# Shaping a minibinder to a CarD-like domain

An aspartate projects from a loop of the target, offering its carboxylate and backbone to a partner's hydrogen bonds. The target is a CarD-like/TRCF RNAP-interacting domain-containing protein from unclassified Lachnospiraceae, and the binder is a helical miniprotein of 75 residues. Nothing here is measured: a model predicts every structure and every effect on binding.

Target sequence: MFQKKDIIYSETIGVCVVDDIVKLADNKKDTYQYYLLRSVAERKKKAYIPVENHTVQLRRLMTLQEAVAVQKEPDYEKKDTLVKGEVQYVIENSKNGERLTENNKMIVQNS

Starting binder: SREEVRKEVKEISIAAHKLAQYMVNKPEAEKLFFEALELAQQINANIDSMSEEELQKNLSRLRKILEEFIKAIQQ

A model of the two together, with the target as the first chain:
Amino acid sequence: MFQKKDIIYSETIGVCVVDDIVKLADNKKDTYQYYLLRSVAERKKKAYIPVENHTVQLRRLMTLQEAVAVQKEPDYEKKDTLVKGEVQYVIENSKNGERLTENNKMIVQNS
Amino acid sequence: SREEVRKEVKEISIAAHKLAQYMVNKPEAEKLFFEALELAQQINANIDSMSEEELQKNLSRLRKILEEFIKAIQQ
């Protein structure tokens, strides 16, 4: 289960942030929880994805090692645009503040 | 019957919630989704106090909203 502020991948909008987890109800007995996802690349692009039983694939981002490997594949230019955006996002965020040696998101902390 | 209305409203609600994940960047679909939830909530909250005629009118409207929602997510 993802948390608010997580950066994840959605097959419909690509790299996105979990802006909120909201409850939508149409009667007293039935409430539905949704991830409210917002595209990192296109701020206006949002999606409501049920927390449970969603068919839209949600997953963690690939690692830097995986992104570099994908980028080197012979057919990379033909790859899904959202996946290519993920690869670029992962590589760019490795360069920016993390300087992966110090701030690798897997090194220290989950918060 | 009221029981049949309650069952159909629940079925419509389940369908709408299942399809909500496909209304990415579709403002018309989003509008229709929330209209459906609001009407379903209204029906459920007042199911015992509405007349049979009023229930059928609201149920017919809810069916139409769901149809338009499905069309909107397919655009």

That aspartate is D26, and both helix 1 and helix 2 of the binder reach it. Helix 2 also covers the target's strand residues L24 and Y48, while the loop between the helices runs past target K45, T55 and V56. Each trial is made on, and compared with, the parent sequence, meaning the best design so far.

## The connecting loop and helix 1

Trial 1 is Q21R. The binder's Q21, in the loop, lies against target I49, P50 and V56, and hydrogen-bonds to T55 and the backbone of T55 and V56. The substitution is expected to hurt. The model cannot place the variant reliably, perhaps because arginine is longer than glutamine and its side chain cannot accept hydrogen bonds.

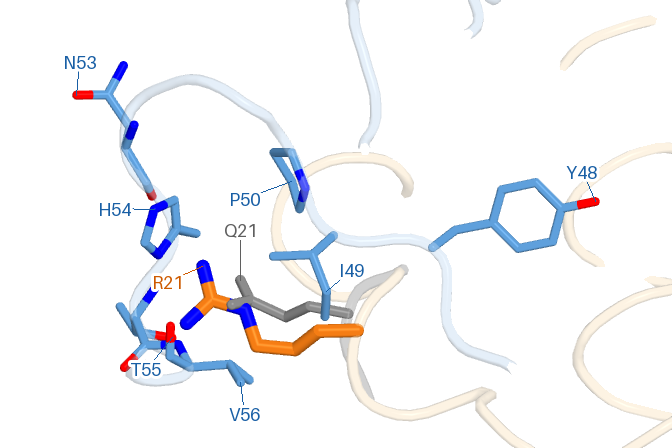
Q21R laid onto the parent's pose near target I49, P50, T55 and V56, with the old side chain gray, the new one orange and target residues blue. Each close-up shows one of several predicted models, with close polar atoms joined by dashes; the discussion ignores those that don't recur across predictions.

Trial 2, M23F, changes a loop methionine that rests on target Y48. Predicted affinity stays about the same. Phenylalanine also meets Y48, although binder A20 loses touch with target Y34. Either hydrophobic side chain seems adequate here, and the parent sequence keeps methionine.

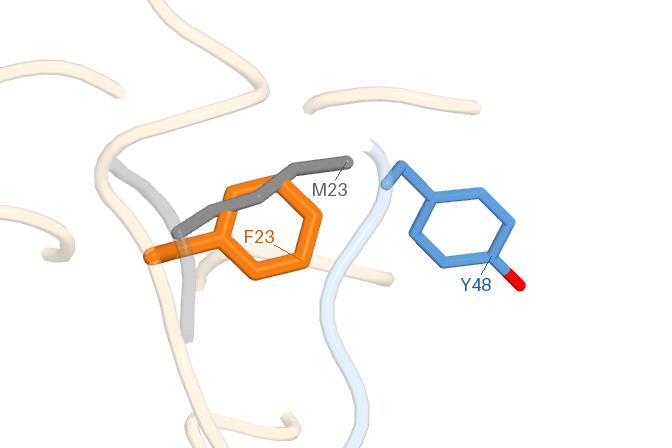
M23F beside target Y48.

Trial 3 makes Q21Y, replacing the amide that bonds to target T55 and V56. This variant is a poorer predicted binder. No dependable pose emerges, and a bulky, rigid ring is probably unable to reproduce the amide's hydrogen-bond geometry.

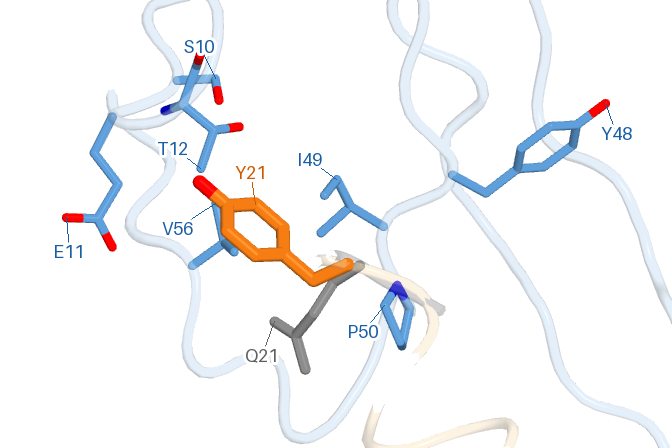
Q21Y laid onto the parent's pose near target Y48, I49, P50 and V56.

Trial 4 combines S13F and H17N in helix 1. Both original residues hydrogen-bond to target D26, and H17 also bonds to target Y34 and lies against it and Y32. The pair is expected to reduce affinity. The complex becomes uncertain. Phenylalanine has no hydroxyl for the carboxylate and asparagine has no ring for the tyrosines, so either could be responsible.

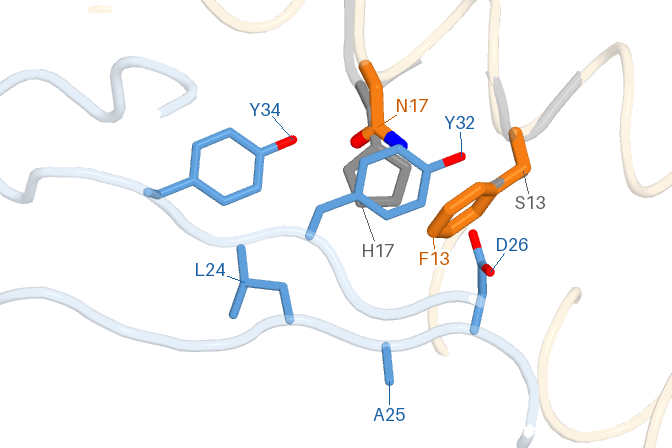
S13F and H17N laid onto the parent's pose near target D26, Y32 and Y34.

## The two helices and the turn between them

In trial 5, F34L replaces a helix 2 ring that contacts target L24 and Y48. The variant is less likely to bind, by the model. Its position on the target is unresolved. Leucine is still hydrophobic, which suggests that this patch needs the size or flat shape of phenylalanine.

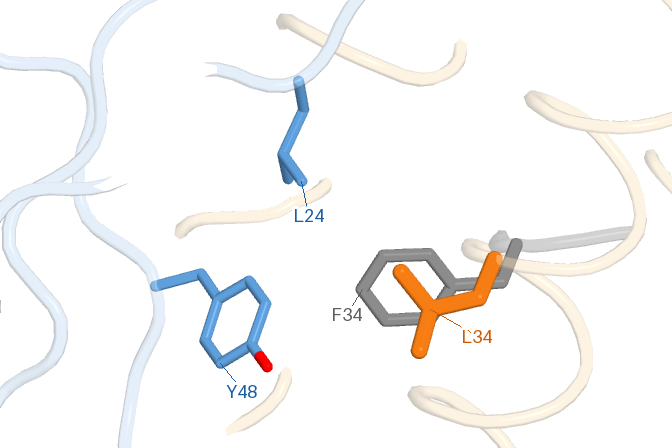
F34L with target L24 and Y48.

Trial 6 pairs K10R with N44L. Binder K10, in helix 1, only grazes target D30, while N44, in helix 2, hydrogen-bonds to the D26 backbone and touches N27. Together they are expected to hurt. There is no trustworthy pose to inspect. Arginine retains the charge whereas leucine cannot make the side-chain hydrogen bond, so N44L is the likelier cause, though it is not tested alone.

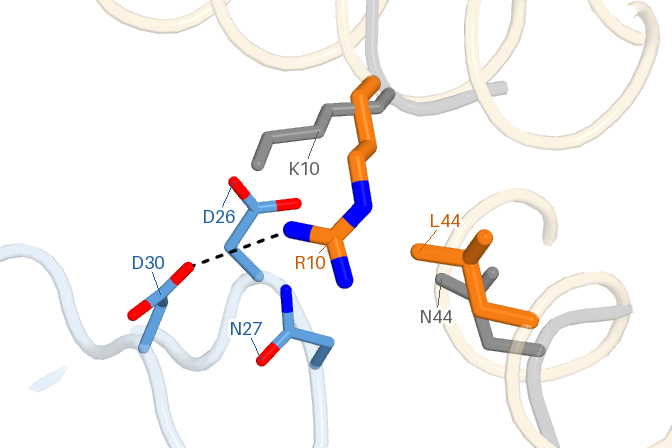
K10R and N44L with target D26, N27 and D30.

Trial 7, N25V, alters a loop asparagine lying against target K45. A poorer predicted binder results. The model settles on no arrangement with confidence. Asparagine tolerates backbone angles that β-branched valine resists, so the loop may be strained.

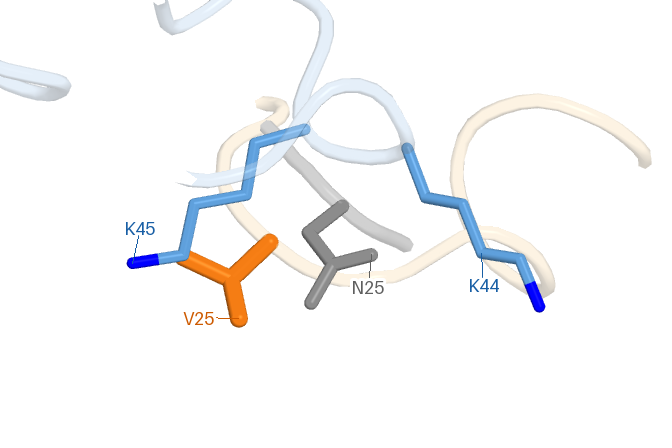
N25V near target K44 and K45.

Trial 8 makes A40T in helix 2, where alanine scarcely reaches target D26. The substitution is expected to enhance affinity greatly. Threonine now sits against D26, and binder V24 gains contact with target A47, while N44 loses N27. The larger side chain probably fills a gap beside the aspartate; no hydrogen bond from its hydroxyl is seen. A40T enters the parent sequence for all that follows.

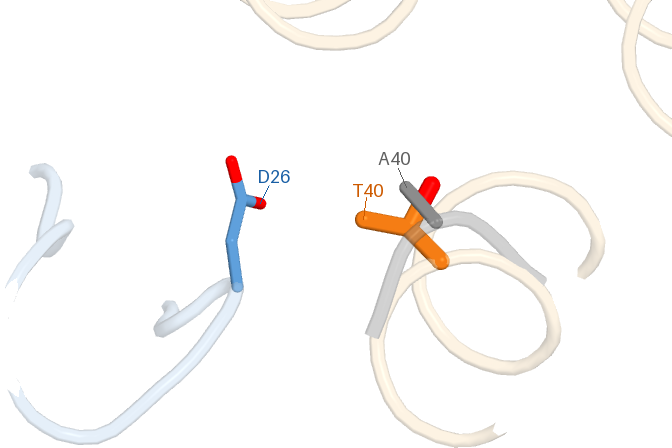
A40T beside target D26.

## Target strands and the edge of the D26 loop

Trial 9 is V24E, at a loop valine that contacts target I13, K45 and A47. By the model, this variant is less likely to bind. Glutamate hydrogen-bonds to target T12 and still touches I13 and A47, but K45 is lost, as is the contact of binder Q21 with target P50. The new bond probably does not repay the cost of putting a charge against nonpolar residues.

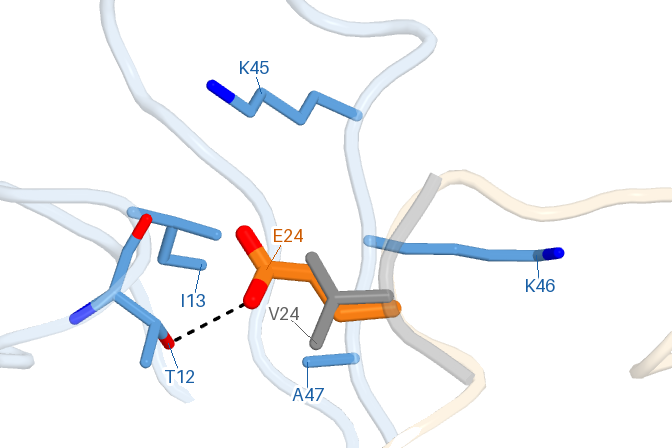
V24E among target T12, I13, K45 and A47.

Trial 10, L66H, falls in helix 3, where leucine has no lasting contact with the target. It is expected neither to help nor to hurt appreciably. Histidine also stays clear of the interface, and leucine is retained. The contact between binder Q21 and target P50 disappears here too, suggesting that it matters little.

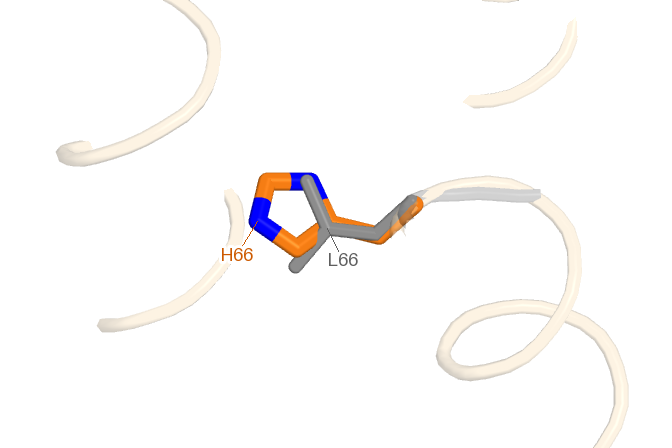
L66H, with no target residue close enough to be drawn.

Trial 11 makes Q41H in helix 2. In the parent sequence, this glutamine hydrogen-bonds to the backbone of target A25 and lies along D26. The variant is a far poorer predicted binder. Histidine only brushes those residues; binder N44 regains target N27, and Q21 loses P50. A shorter, stiffer side chain apparently cannot reach the backbone as glutamine does.

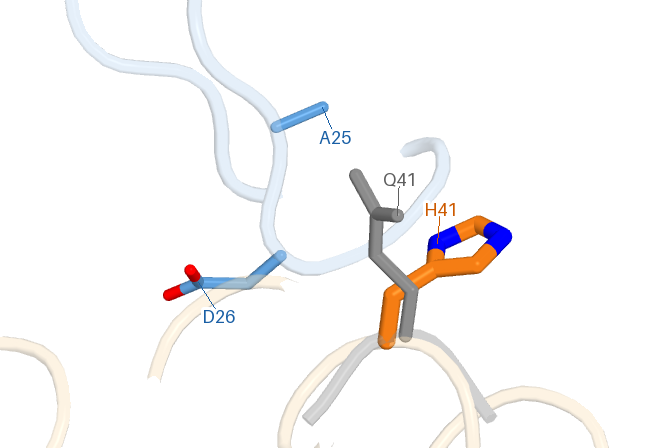
Q41H with target A25 and D26.

Trial 12 joins L37M and N44D, both in helix 2. Binder L37 rests on target L24, and N44 bonds to the D26 backbone. Affinity is expected to fall sharply. The model finds no convincing complex. Aspartate gives up the amide's donor and brings a negative charge near D26, a plausible cause, but the more flexible methionine may contribute.

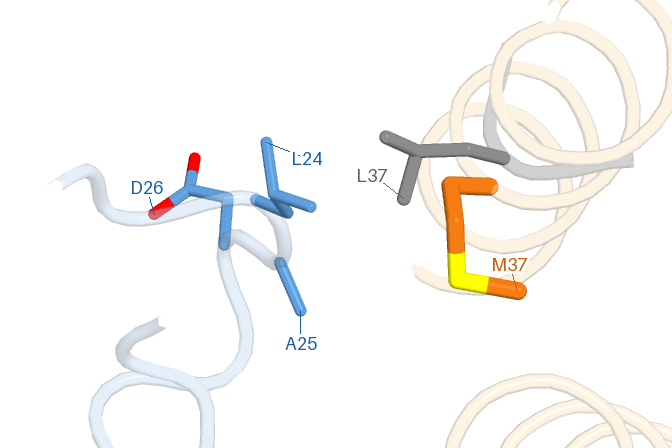
L37M near target L24, A25 and D26.

## The loop and the neighbouring hydrophobic patch

Trial 13 is Q21A. The parent's glutamine touches target P50 and V56 and makes its hydrogen bonds at T55 and V56. The substitution is expected to hurt. Alanine keeps only the V56 contact, and binder H17 loses its backbone hydrogen bond with target Y34. Since small, aromatic and charged replacements all fare worse, the amide's bonding seems to be what matters.

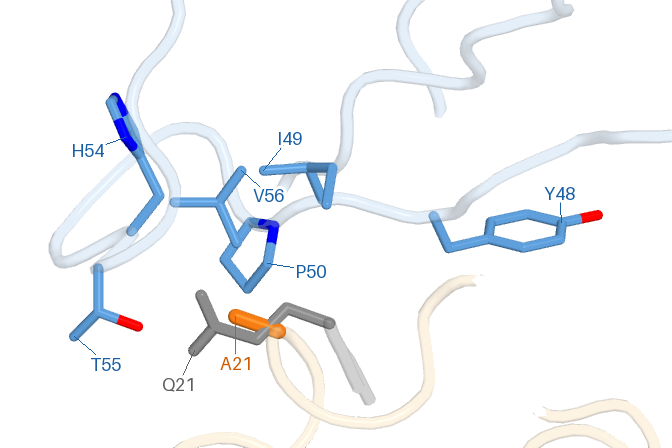
Q21A near target P50, T55 and V56.

Trial 14 combines F34Y and T40D in helix 2, where F34 covers target L24 and Y48 and T40 meets D26. The variant is much less likely to bind, by the model. The binder adopts a different pose in which neither new residue holds a stable contact. Repulsion between the new aspartate and target D26 could explain this, as could a hydroxyl forced into a hydrophobic patch.

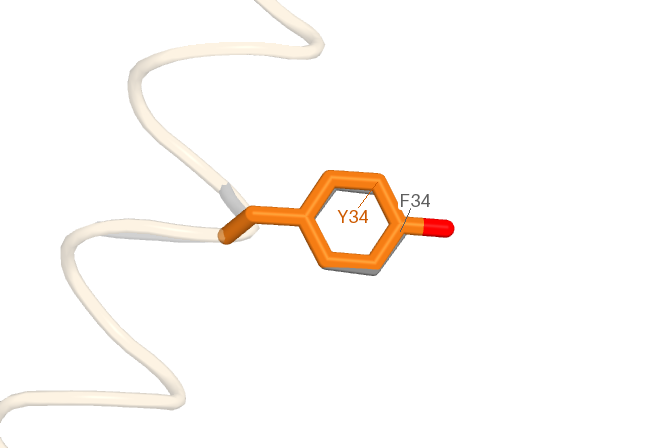
F34Y, with the old binder laid onto the new pose and no target residue close enough to be drawn.

Trial 15 makes N25R and F34H. Binder N25 now only skims target K45 and K46, while F34 lies against L24 and Y48. The combination is expected to reduce affinity severely. Its pose is uncertain. Arginine would bring positive charge near the lysines, and histidine is smaller and more polar than phenylalanine, but their effects cannot be separated.

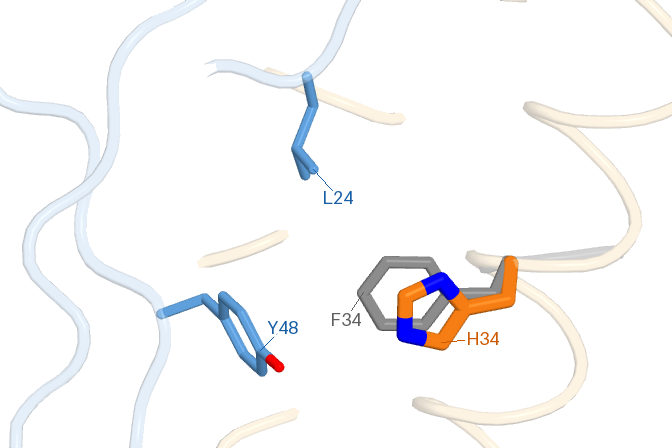
F34H laid onto the parent's pose near target L24 and Y48.

Trial 16 pairs Y22F and N25G in the loop. Binder Y22 hydrogen-bonds to target T55, and N25 lightly touches K45 and K46. The pair is expected to help. Phenylalanine trades the hydrogen bond for nonpolar contact with target V56, glycine just grazes K46, and binder Q21 loses P50. Better packing or an easier turn at glycine could account for the gain, and neither substitution can be credited alone. Both enter the parent sequence.

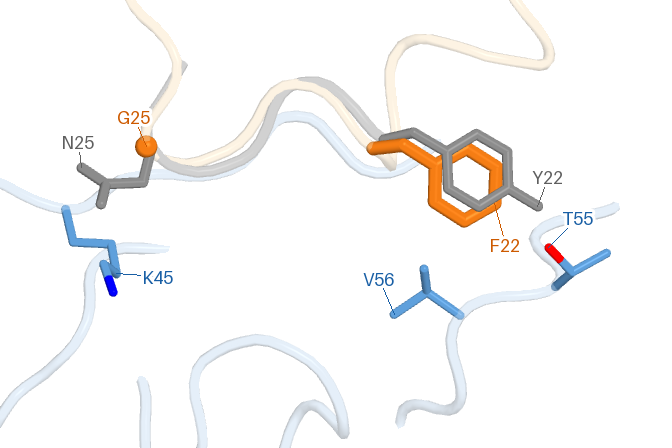
Y22F and N25G with target K45, T55 and V56.

## What the target wants

The best design carries Y22F, N25G and A40T. It is a far better predicted binder than the start, with a confidently modelled interface.

Final binder: SREEVRKEVKEISIAAHKLAQFMVGKPEAEKLFFEALELTQQINANIDSMSEEELQKNLSRLRKILEEFIKAIQQ

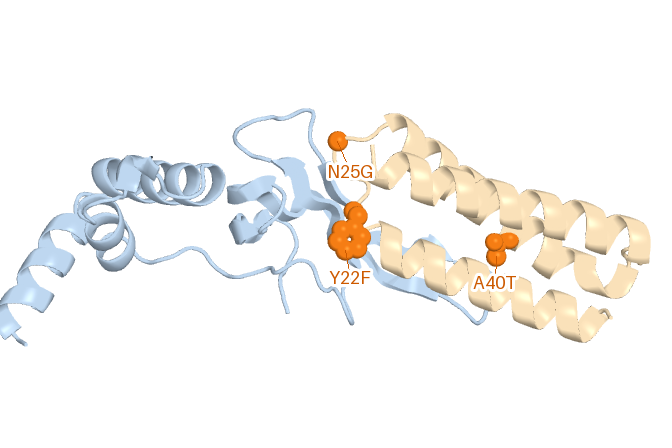
The final complex, with the target pale blue, the binder pale orange and the side chains that differ from the start as orange spheres.

Around target A25 and D26, the predictions favor uncharged polar side chains: binder S13, H17, T40, Q41 and N44. Threonine in place of alanine at 40 is the clearest single gain, and glutamine at 41 supplies the reach to the target backbone. Binder K10 adds a salt bridge to target D30 in the final model. Acids at 40 or 44 look best avoided, although each is tested only alongside another substitution.

Over target L24 and Y48, the predictions favor hydrophobic cover from binder F33, F34 and L37, with methionine or phenylalanine at 23. Every variant that replaces F34 fares worse, including the one with leucine alone.

In the binder's loop, they favor glutamine at 21 for its bonds to target T55 and V56, nonpolar valine over glutamate at 24, and phenylalanine at 22 together with glycine at 25. They disfavor valine at 25, and arginine, tyrosine or alanine at 21.